A nanobody against the MTTase N-terminal domain of RimO

The target was the MTTase N-terminal domain of RimO, the ribosomal protein uS12 methylthiotransferase, from Alkaliphilus oremlandii.

Target sequence: MNVGFISLGCSKNLVVTEEIIGLFKSNHFNIVNKKEDAEIIVINTCGFIESAKQEAINTILEMAKLKNNKCKYLIVAGCLVQRYKKELEKAIPEVDLFISISEYKQIWKEIENLLD

Starting nanobody, numbered sequentially along the chain: QVQLVESGGGSVQAGGSLRLSCAASGYTDNIHYTGWFRQAPGKEREGVAALRRSRGSTYYADSVKGRFTVSLDNAKNTVYLQMNSLKPEDTALYYCAARTNARREYLSEDYYHYWGQGTQVTVSA

The two are predicted to dock like this:
């Protein structure tokens, strides 16, 4: 399956995104740059300040449009989720899995359960 | 876009059986679940059964477990609801629905985006 990644915000998010990419590669997923070709899209968010929150929400909504085409799974992680998980789950039903920072120890287990 | 058309509704006496069909057309490759919902007069619509298209896993409301079976015919792109041992309480307008959301709330109508127009099921005493 093709997997696309979006990393928003700071350099800490980039490191986490690289770790998640490694997990997908070691499980034989194909990483793609073009989001329209991705069957799985992973967005690693930052939401500490209001402008980062708005950027993250806009990015999620833009990627949610791809759920009408090749995108089968939309996954959102990061500090936006840590702060607003319940609100985001209600507001954006197109997202299949929200992963808070506190859940990162089990991130691959959560992803496997979703992809079942 | 996905279009859903229900058929197979009708009237039956208590203890009888009916089989509902939900024919899907359009782009269905991104559909994770097809579900059946029902609405009795004066009540809110409730989830009855759902099927995960990738694995064929099935989920049922407690009120219909053991009496209703949902199944998929991939070749016809059609989902069925077999309703056995029907009761007057099963009288409702039955809807087929489909969703692109893969969350675990299988019977929550909030996650279903595509809906048919419904087919009436009437069970007399």
């Amino acid at each position: 399956m093709n997997v696309g990644f979006i990393s928003l915000g700071c350099s800490k998010n980039l490191v986490v995104t690289e770790e998640i990419i490694g997990l997908f590669k070691s499980n034989h997923f194909n990483i793609v740059n073009k989001k329209e070709d991705a069957e799985i899209i992973v967005i690693n968010t930052c939401g500490f300040i209001e402008s980062a929150k708005q950027e993250a929400i806009n990015t999620i909504l833009e990627m949610a449009k791809l759920k009408n085409n090749k995108c089968k799974y939309l996954i959102v992680a990061g500090c936006l989720v840590q702060r607003y998980k319940k609100e985001l789950e209600k507001a954006i039903p197109e997202v299949d899995l929200f992963i808070s920072i506190s859940e990162y120890k089990q991130i691959w287990k959560e992803i496997e359960n979703l992809l079942d | 876009q996905v279009q859903l058309v229900e058929s197979g509704g009708g009237s039956v006496q208590a203890g009888g059986s009916l089989r509902l069909s939900c024919a899907a057309s359009g782009y269905t490759d991104n559909i994770h679940y097809t579900g059946w919902f029902r609405q009795a007069p004066g009540k809110e619509r409730e989830g009855v059964a759902a099927l995960r298209r990738s694995r064929g896993s099935t989920y049922y409301a407690d009120s219909v477990k053991g009496r209703f079976t949902v199944s998929l015919d991939n070749a016809k792109n059609t989902v069925y609801l077999q309703m056995n041992s029907l009761k007057p309480e099963d009288t409702a307008l039955y809807y087929c629905a489909a969703r692109t959301n893969a969350r675990r709330e299988y019977l929550s109508e909030d996650y279903y985006h595509y809906w048919g127009q419904g087919t009436q099921v009437t069970v007399s005493a």

All structures and binding outcomes described here were computed, and none was measured.

Trial 1 made the mutation L107F in the binder's CDR3, where the leucine had no steady contact with the target. The mutation left the predicted hold on the target tighter than that of the starting design. The phenylalanine made no steady contact either, so the contacts did not explain the gain. L107F was carried forward into the parent, the best design so far, on which each new trial was built.

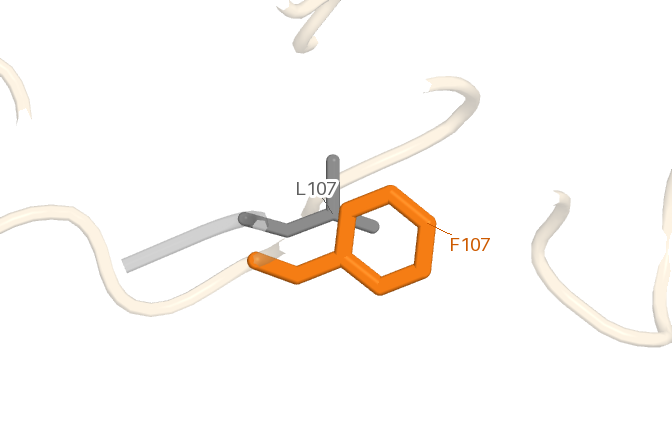
L107F, with no target residue near enough to draw; close-ups show the old side chain in gray, the new one in orange and any target residues in blue. The close-ups each come from a single predicted structure, whose polar contacts are dashed; a bond that most other predictions lack is treated as absent in the text.

Trial 2 combined N30R+A102E. In CDR1, N30 hydrogen-bonded to the backbone of target K67. In CDR3, A102 lay against target Y73 and D96 and hydrogen-bonded to D96 through its own backbone. With both mutations in place, the binder was predicted to bind far worse than the parent, and they were discarded. No reliable bound structure emerged. A glutamate at 102 may have been crowded and repelled by D96, but its effect could not be separated from that of N30R.

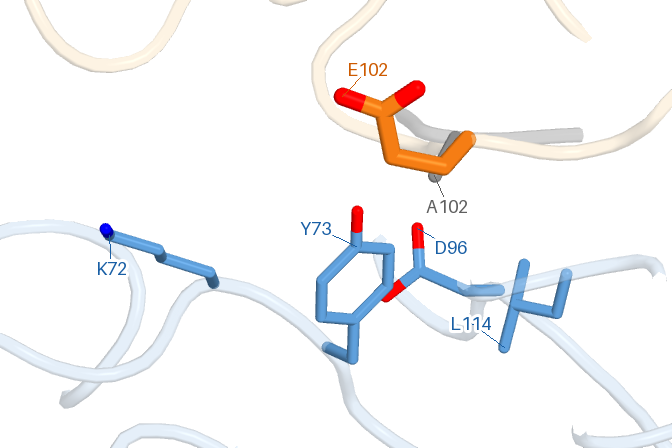
A102E, shown with target K72, Y73, D96 and L114.

Trial 3 tested R103A in CDR3. The arginine hydrogen-bonded to the backbone of target E89, I92 and V95, where a helix gives way to a loop, and rested against E89 and D96. Against the parent, predicted binding was far weaker, and R103 was retained. The variant could not be placed on the target with confidence. Arginine can donate hydrogen bonds to several backbone carbonyls at once, and its charge suits acidic surroundings. Alanine does neither, so the mutation probably removed an anchor.

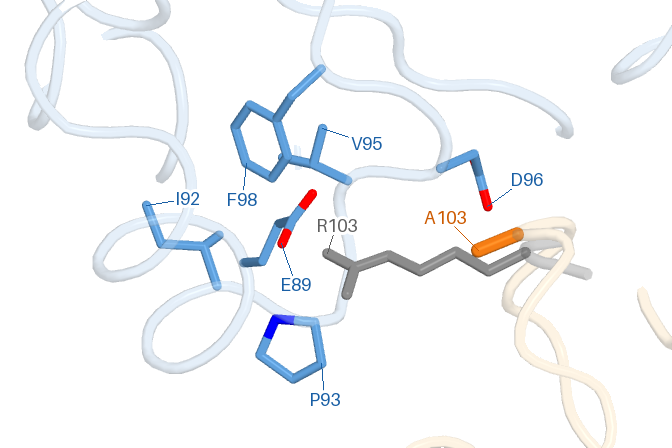
R103A, shown with target E89, I92, P93, V95, D96 and F98.

Trial 4 paired S54E+T100L. In CDR2, S54 only grazed target D116, while in CDR3 the backbone of T100 hydrogen-bonded to target K67. Predicted binding increased, and both mutations joined the parent. E54 formed a hydrogen bond to Y73, on a target strand, and L100 kept the backbone bond while adding contact with target N68. The longer side chains plausibly reached partners that the shorter ones could not, although neither mutation was tested alone.

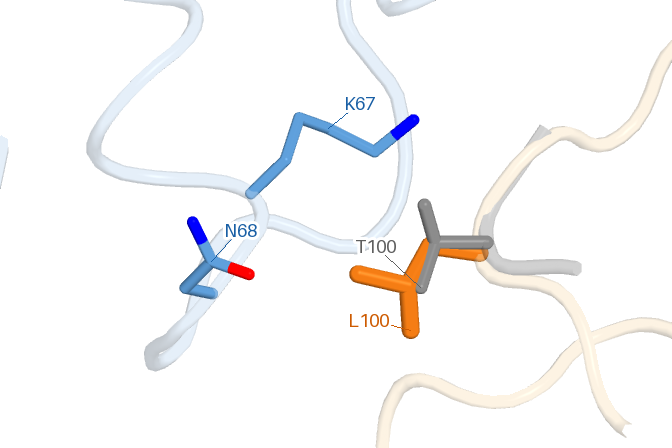
T100L, shown with target K67 and N68.

Trial 5 introduced R55S in CDR2. The arginine lay against D116, the last residue of the target sequence, and hydrogen-bonded to its backbone. Modelled recognition of the target was about equal to that of the parent, which kept R55. The serine also hydrogen-bonded to D116, and binder R52 gained a salt bridge to it, while binder L100 lost its contact with N68. These changes may have balanced, suggesting that D116 could be engaged in more than one way.

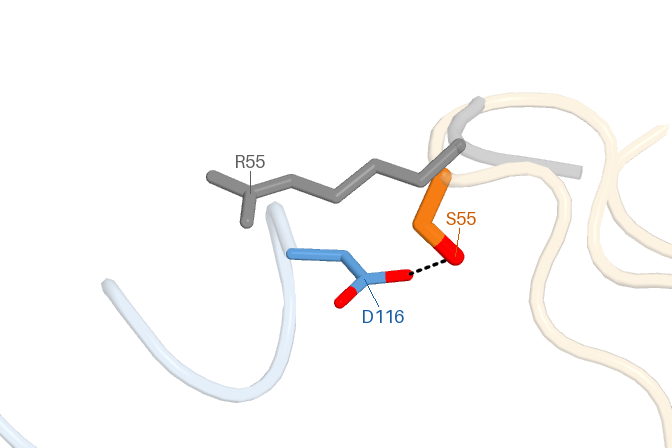
R55S, shown with target D116.

Trial 6 combined T34M+N101S+Y111L. T34, in CDR1, had no steady target contact. In CDR3, N101 hydrogen-bonded to the backbone of target P93, and Y111 rested on the same proline. The predicted grip neither tightened nor loosened appreciably, and the set was not adopted. M34 made no steady contact, S101 only brushed P93 and D96, L111 only brushed P93, and binder L100 lost its contact with N68. The original contacts with P93 therefore seemed dispensable, unless T34M had compensated for their loss.

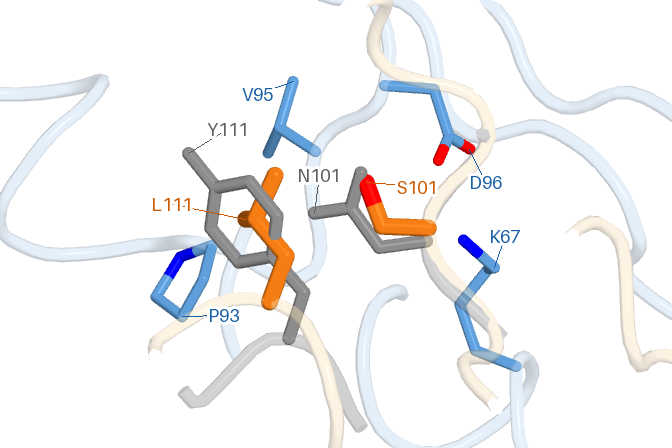
N101S and Y111L, shown with target K67, P93, V95 and D96.

Trial 7 made H113N at a CDR3 position with no steady target contact. The mutation left the computed hold tighter than the parent's and was carried forward. The asparagine did not engage the target steadily either. An effect on the shape of the loop was possible, but the contacts offered no explanation.

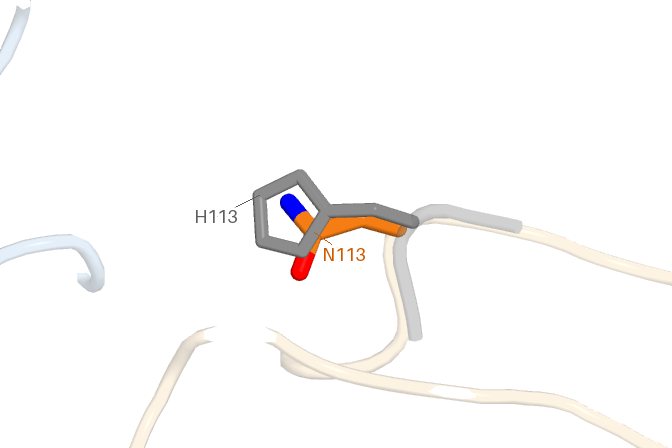
H113N in the binder, with no target residue near enough to draw.

Trial 8 paired R55L+R103G. R55 still contacted target D116, and R103 made its three bonds to the target backbone while lying against E89, P93 and D96. With this pair in place, the binder was expected to bind far worse, and the parent stood. L55 touched D116 without a hydrogen bond, and G103 made only glancing contact with target D96 and L114. Binder N101 gained a bond to the backbone of V95, but binder E54 lost its bond to Y73. Since R55 had proved replaceable by serine and R103A alone had been so damaging, the loss of R103 was the likelier cause.

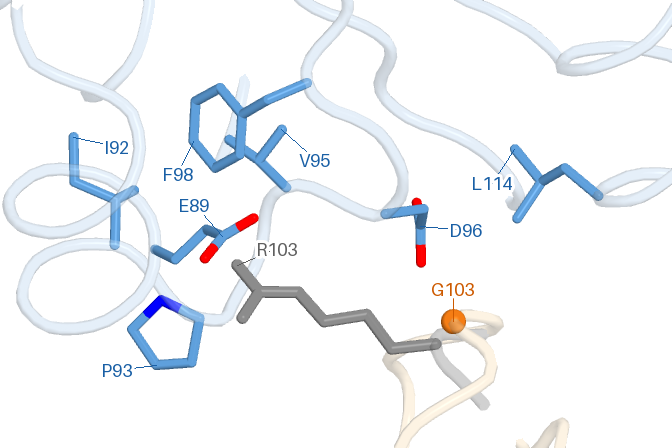
R103G, shown with target E89, I92, P93, V95, D96, F98 and L114.

Trial 9 combined Y27R+R103S+R104E. In CDR1, Y27 by then only skimmed target N68, N69 and K70. R103 held the backbone of target E89, I92 and V95, and its neighbor R104 lightly touched target N113. Relative to the parent, modelled binding was far weaker, and all three mutations were dropped. No dependable bound structure was obtained. Serine was probably too short to replace the bonds of R103, and E104 added negative charge near an acidic surface, but the individual effects were unresolved.

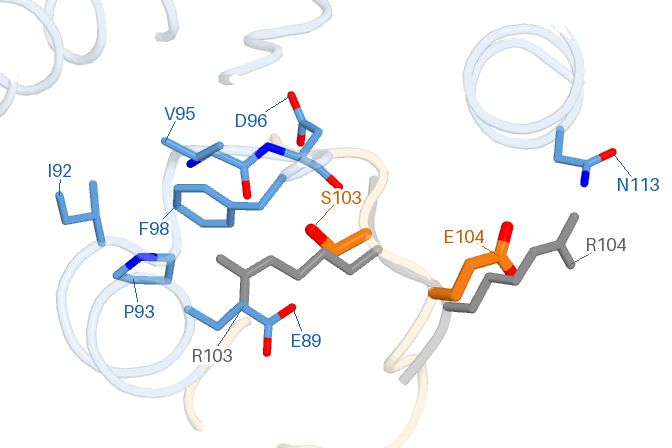
R103S and R104E, laid onto the parent's pose and shown with target E89, I92, P93, V95, D96, F98 and N113.

Trial 10 tested R52K in CDR2, where the arginine hydrogen-bonded to target Y73 and to the backbone of target L114. Predicted binding decreased, and R52 stayed. The lysine lost both bonds and formed a salt bridge with target D116, as did binder R55. Positive charge alone was apparently insufficient here: the broad guanidinium group of arginine probably reached hydrogen-bond partners that the single amino group of lysine could not.

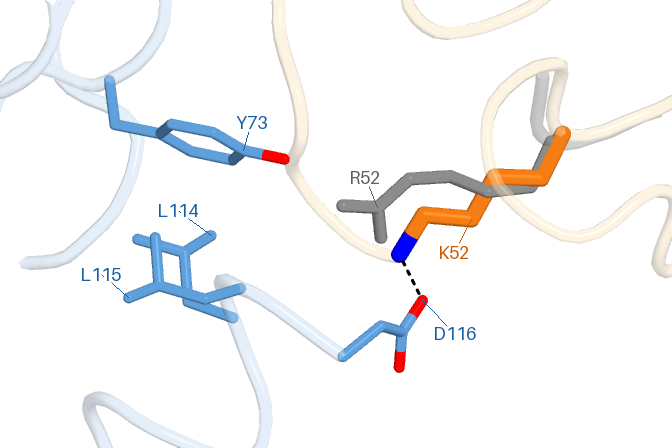
R52K, shown with target Y73, L114, L115 and D116.

Trial 11 introduced N101R, replacing the CDR3 asparagine that bonded to the backbone of target P93. Computed recognition of the target was far poorer than in the parent, and the mutation was rejected. The variant had no trustworthy bound structure. Because serine had been tolerated here in trial 6, the missing hydrogen bond was an unlikely explanation. More plausibly, a long, charged side chain did not fit beside the target loop already occupied by binder R103.

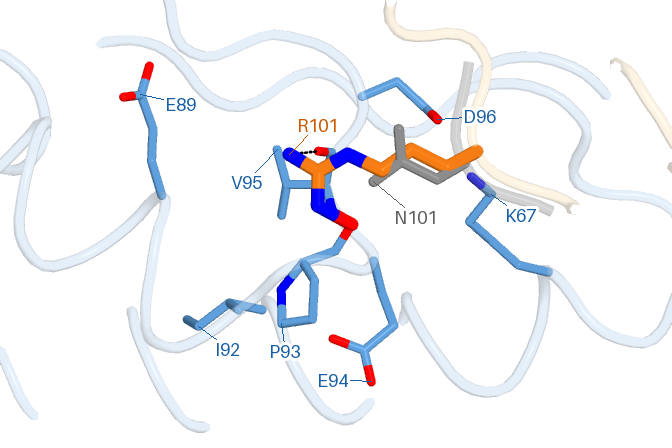
N101R, shown with target K67, E89, I92, P93, E94, V95 and D96.

Trial 12 made R103Y, exchanging the arginine bonded to target E89, I92 and V95 for an aromatic residue. The predicted grip loosened greatly, and the parent was unchanged. The tyrosine lay against target L97 and made none of the three backbone bonds. Binder N101 gained a bond to the backbone of V95, while binder A102 and R104 settled against target L114 and N113, respectively. These additions did not compensate, suggesting that position 103 needed the hydrogen-bond donors and charge of arginine more than bulk.

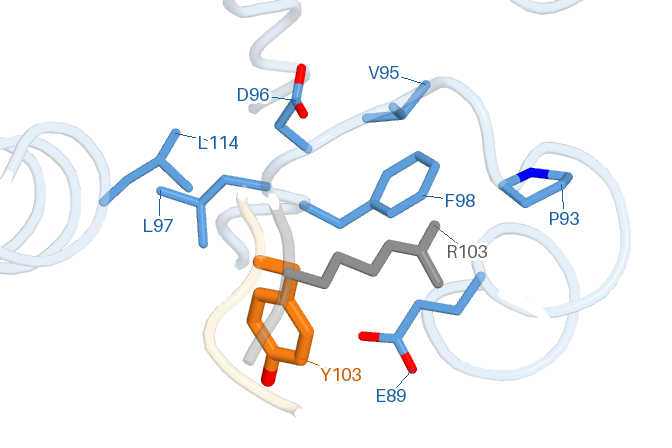
R103Y, shown with target E89, P93, V95, D96, L97, F98 and L114.

Trial 13 tested S108N at a CDR3 position without steady target contact. The mutation left the predicted hold about as it was and was not kept. The asparagine also stayed clear of the target, consistent with a mild polar exchange outside the interface.

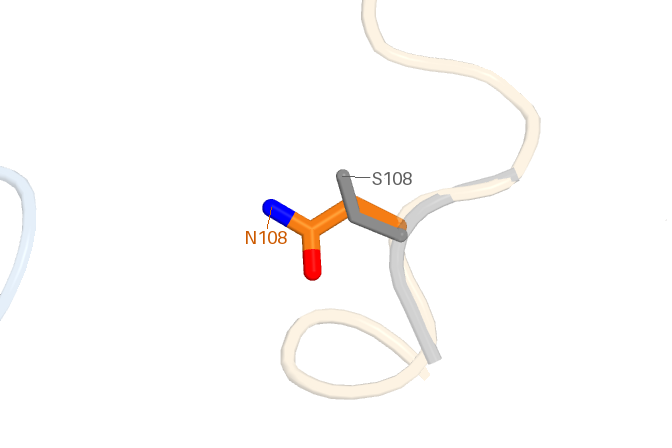
S108N, with no target residue near enough to draw.

Trial 14 introduced R104K, at the CDR3 arginine that lightly touched target N113. With lysine in place, the binder was predicted to bind about the same, and R104 remained. The lysine made the same faint contact. Unlike R52, this arginine had no hydrogen bonds to the target to lose, which may explain why the same exchange was harmless here.

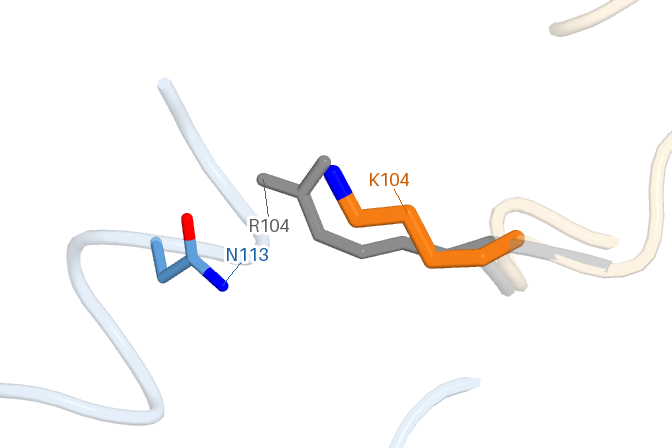
R104K, shown with target N113.

Trial 15 combined R99S+N101S+Y111L, all in CDR3. R99 had no steady target contact, N101 bonded to the backbone of target P93, and Y111 lay against that proline. Compared with the parent, predicted binding was stronger, and all three were adopted. S99 made no steady contact, S101 grazed target K67, P93 and D96, and L111 grazed P93. Elsewhere, binder A102 gained contact with target L114, binder R104 hydrogen-bonded to target N113, and binder R52 traded its bond to Y73 for a salt bridge with D116. The smaller side chains may have let the loop settle closer to the target's C-terminal helix. N101S+Y111L had been neutral in trial 6, which hinted at a role for R99S, but that trial included T34M and preceded H113N, so no single mutation could be credited.

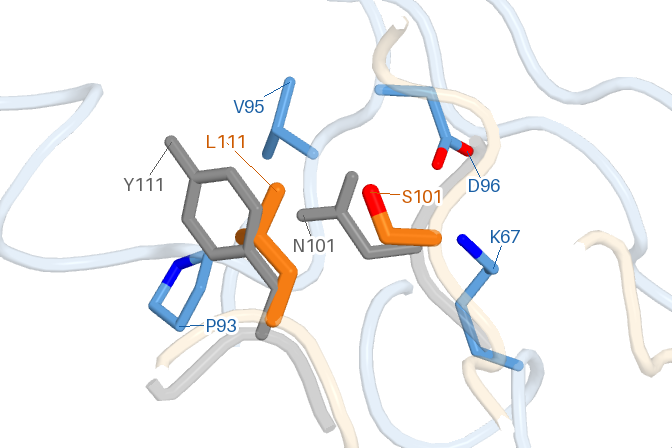
N101S and Y111L, shown with target K67, P93, V95 and D96.

This variant was the best design overall. It carried S54E+R99S+T100L+N101S+L107F+Y111L+H113N and was predicted to bind far better than the starting nanobody, with a confidently modelled interface.

Final sequence: QVQLVESGGGSVQAGGSLRLSCAASGYTDNIHYTGWFRQAPGKEREGVAALRRERGSTYYADSVKGRFTVSLDNAKNTVYLQMNSLKPEDTALYYCAASLSARREYFSEDLYNYWGQGTQVTVSA

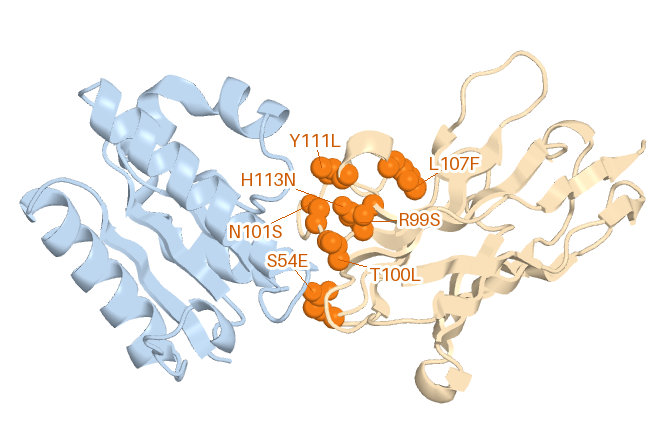
The final complex, with the target in pale blue, the binder in pale orange and the side chains that differ from the start as orange spheres.

Above all, the predictions favored arginine at binder position 103, donating hydrogen bonds to the backbone of target E89, I92 and V95. They also favored arginine over lysine at 52, where it bonded to the backbone of L114 and paired with D116. Small residues appeared to suit 101 and 102, with A102 fitting against target Y73, D96 and L114. Binder N30 and the backbone of L100 held target K67, H32 engaged K72 and Y73, and E54 bonded to Y73, although its charge lay close to the like charge of D116. These contacts were not tested in isolation. The margins were more permissive, accepting serine at 55 and lysine at 104, and phenylalanine at 107 and asparagine at 113 helped without steady contact. The predictions argued against replacing R103 with a small or aromatic residue, putting lysine at 52 or arginine at 101, and combining arginine at 30 with glutamate at 102.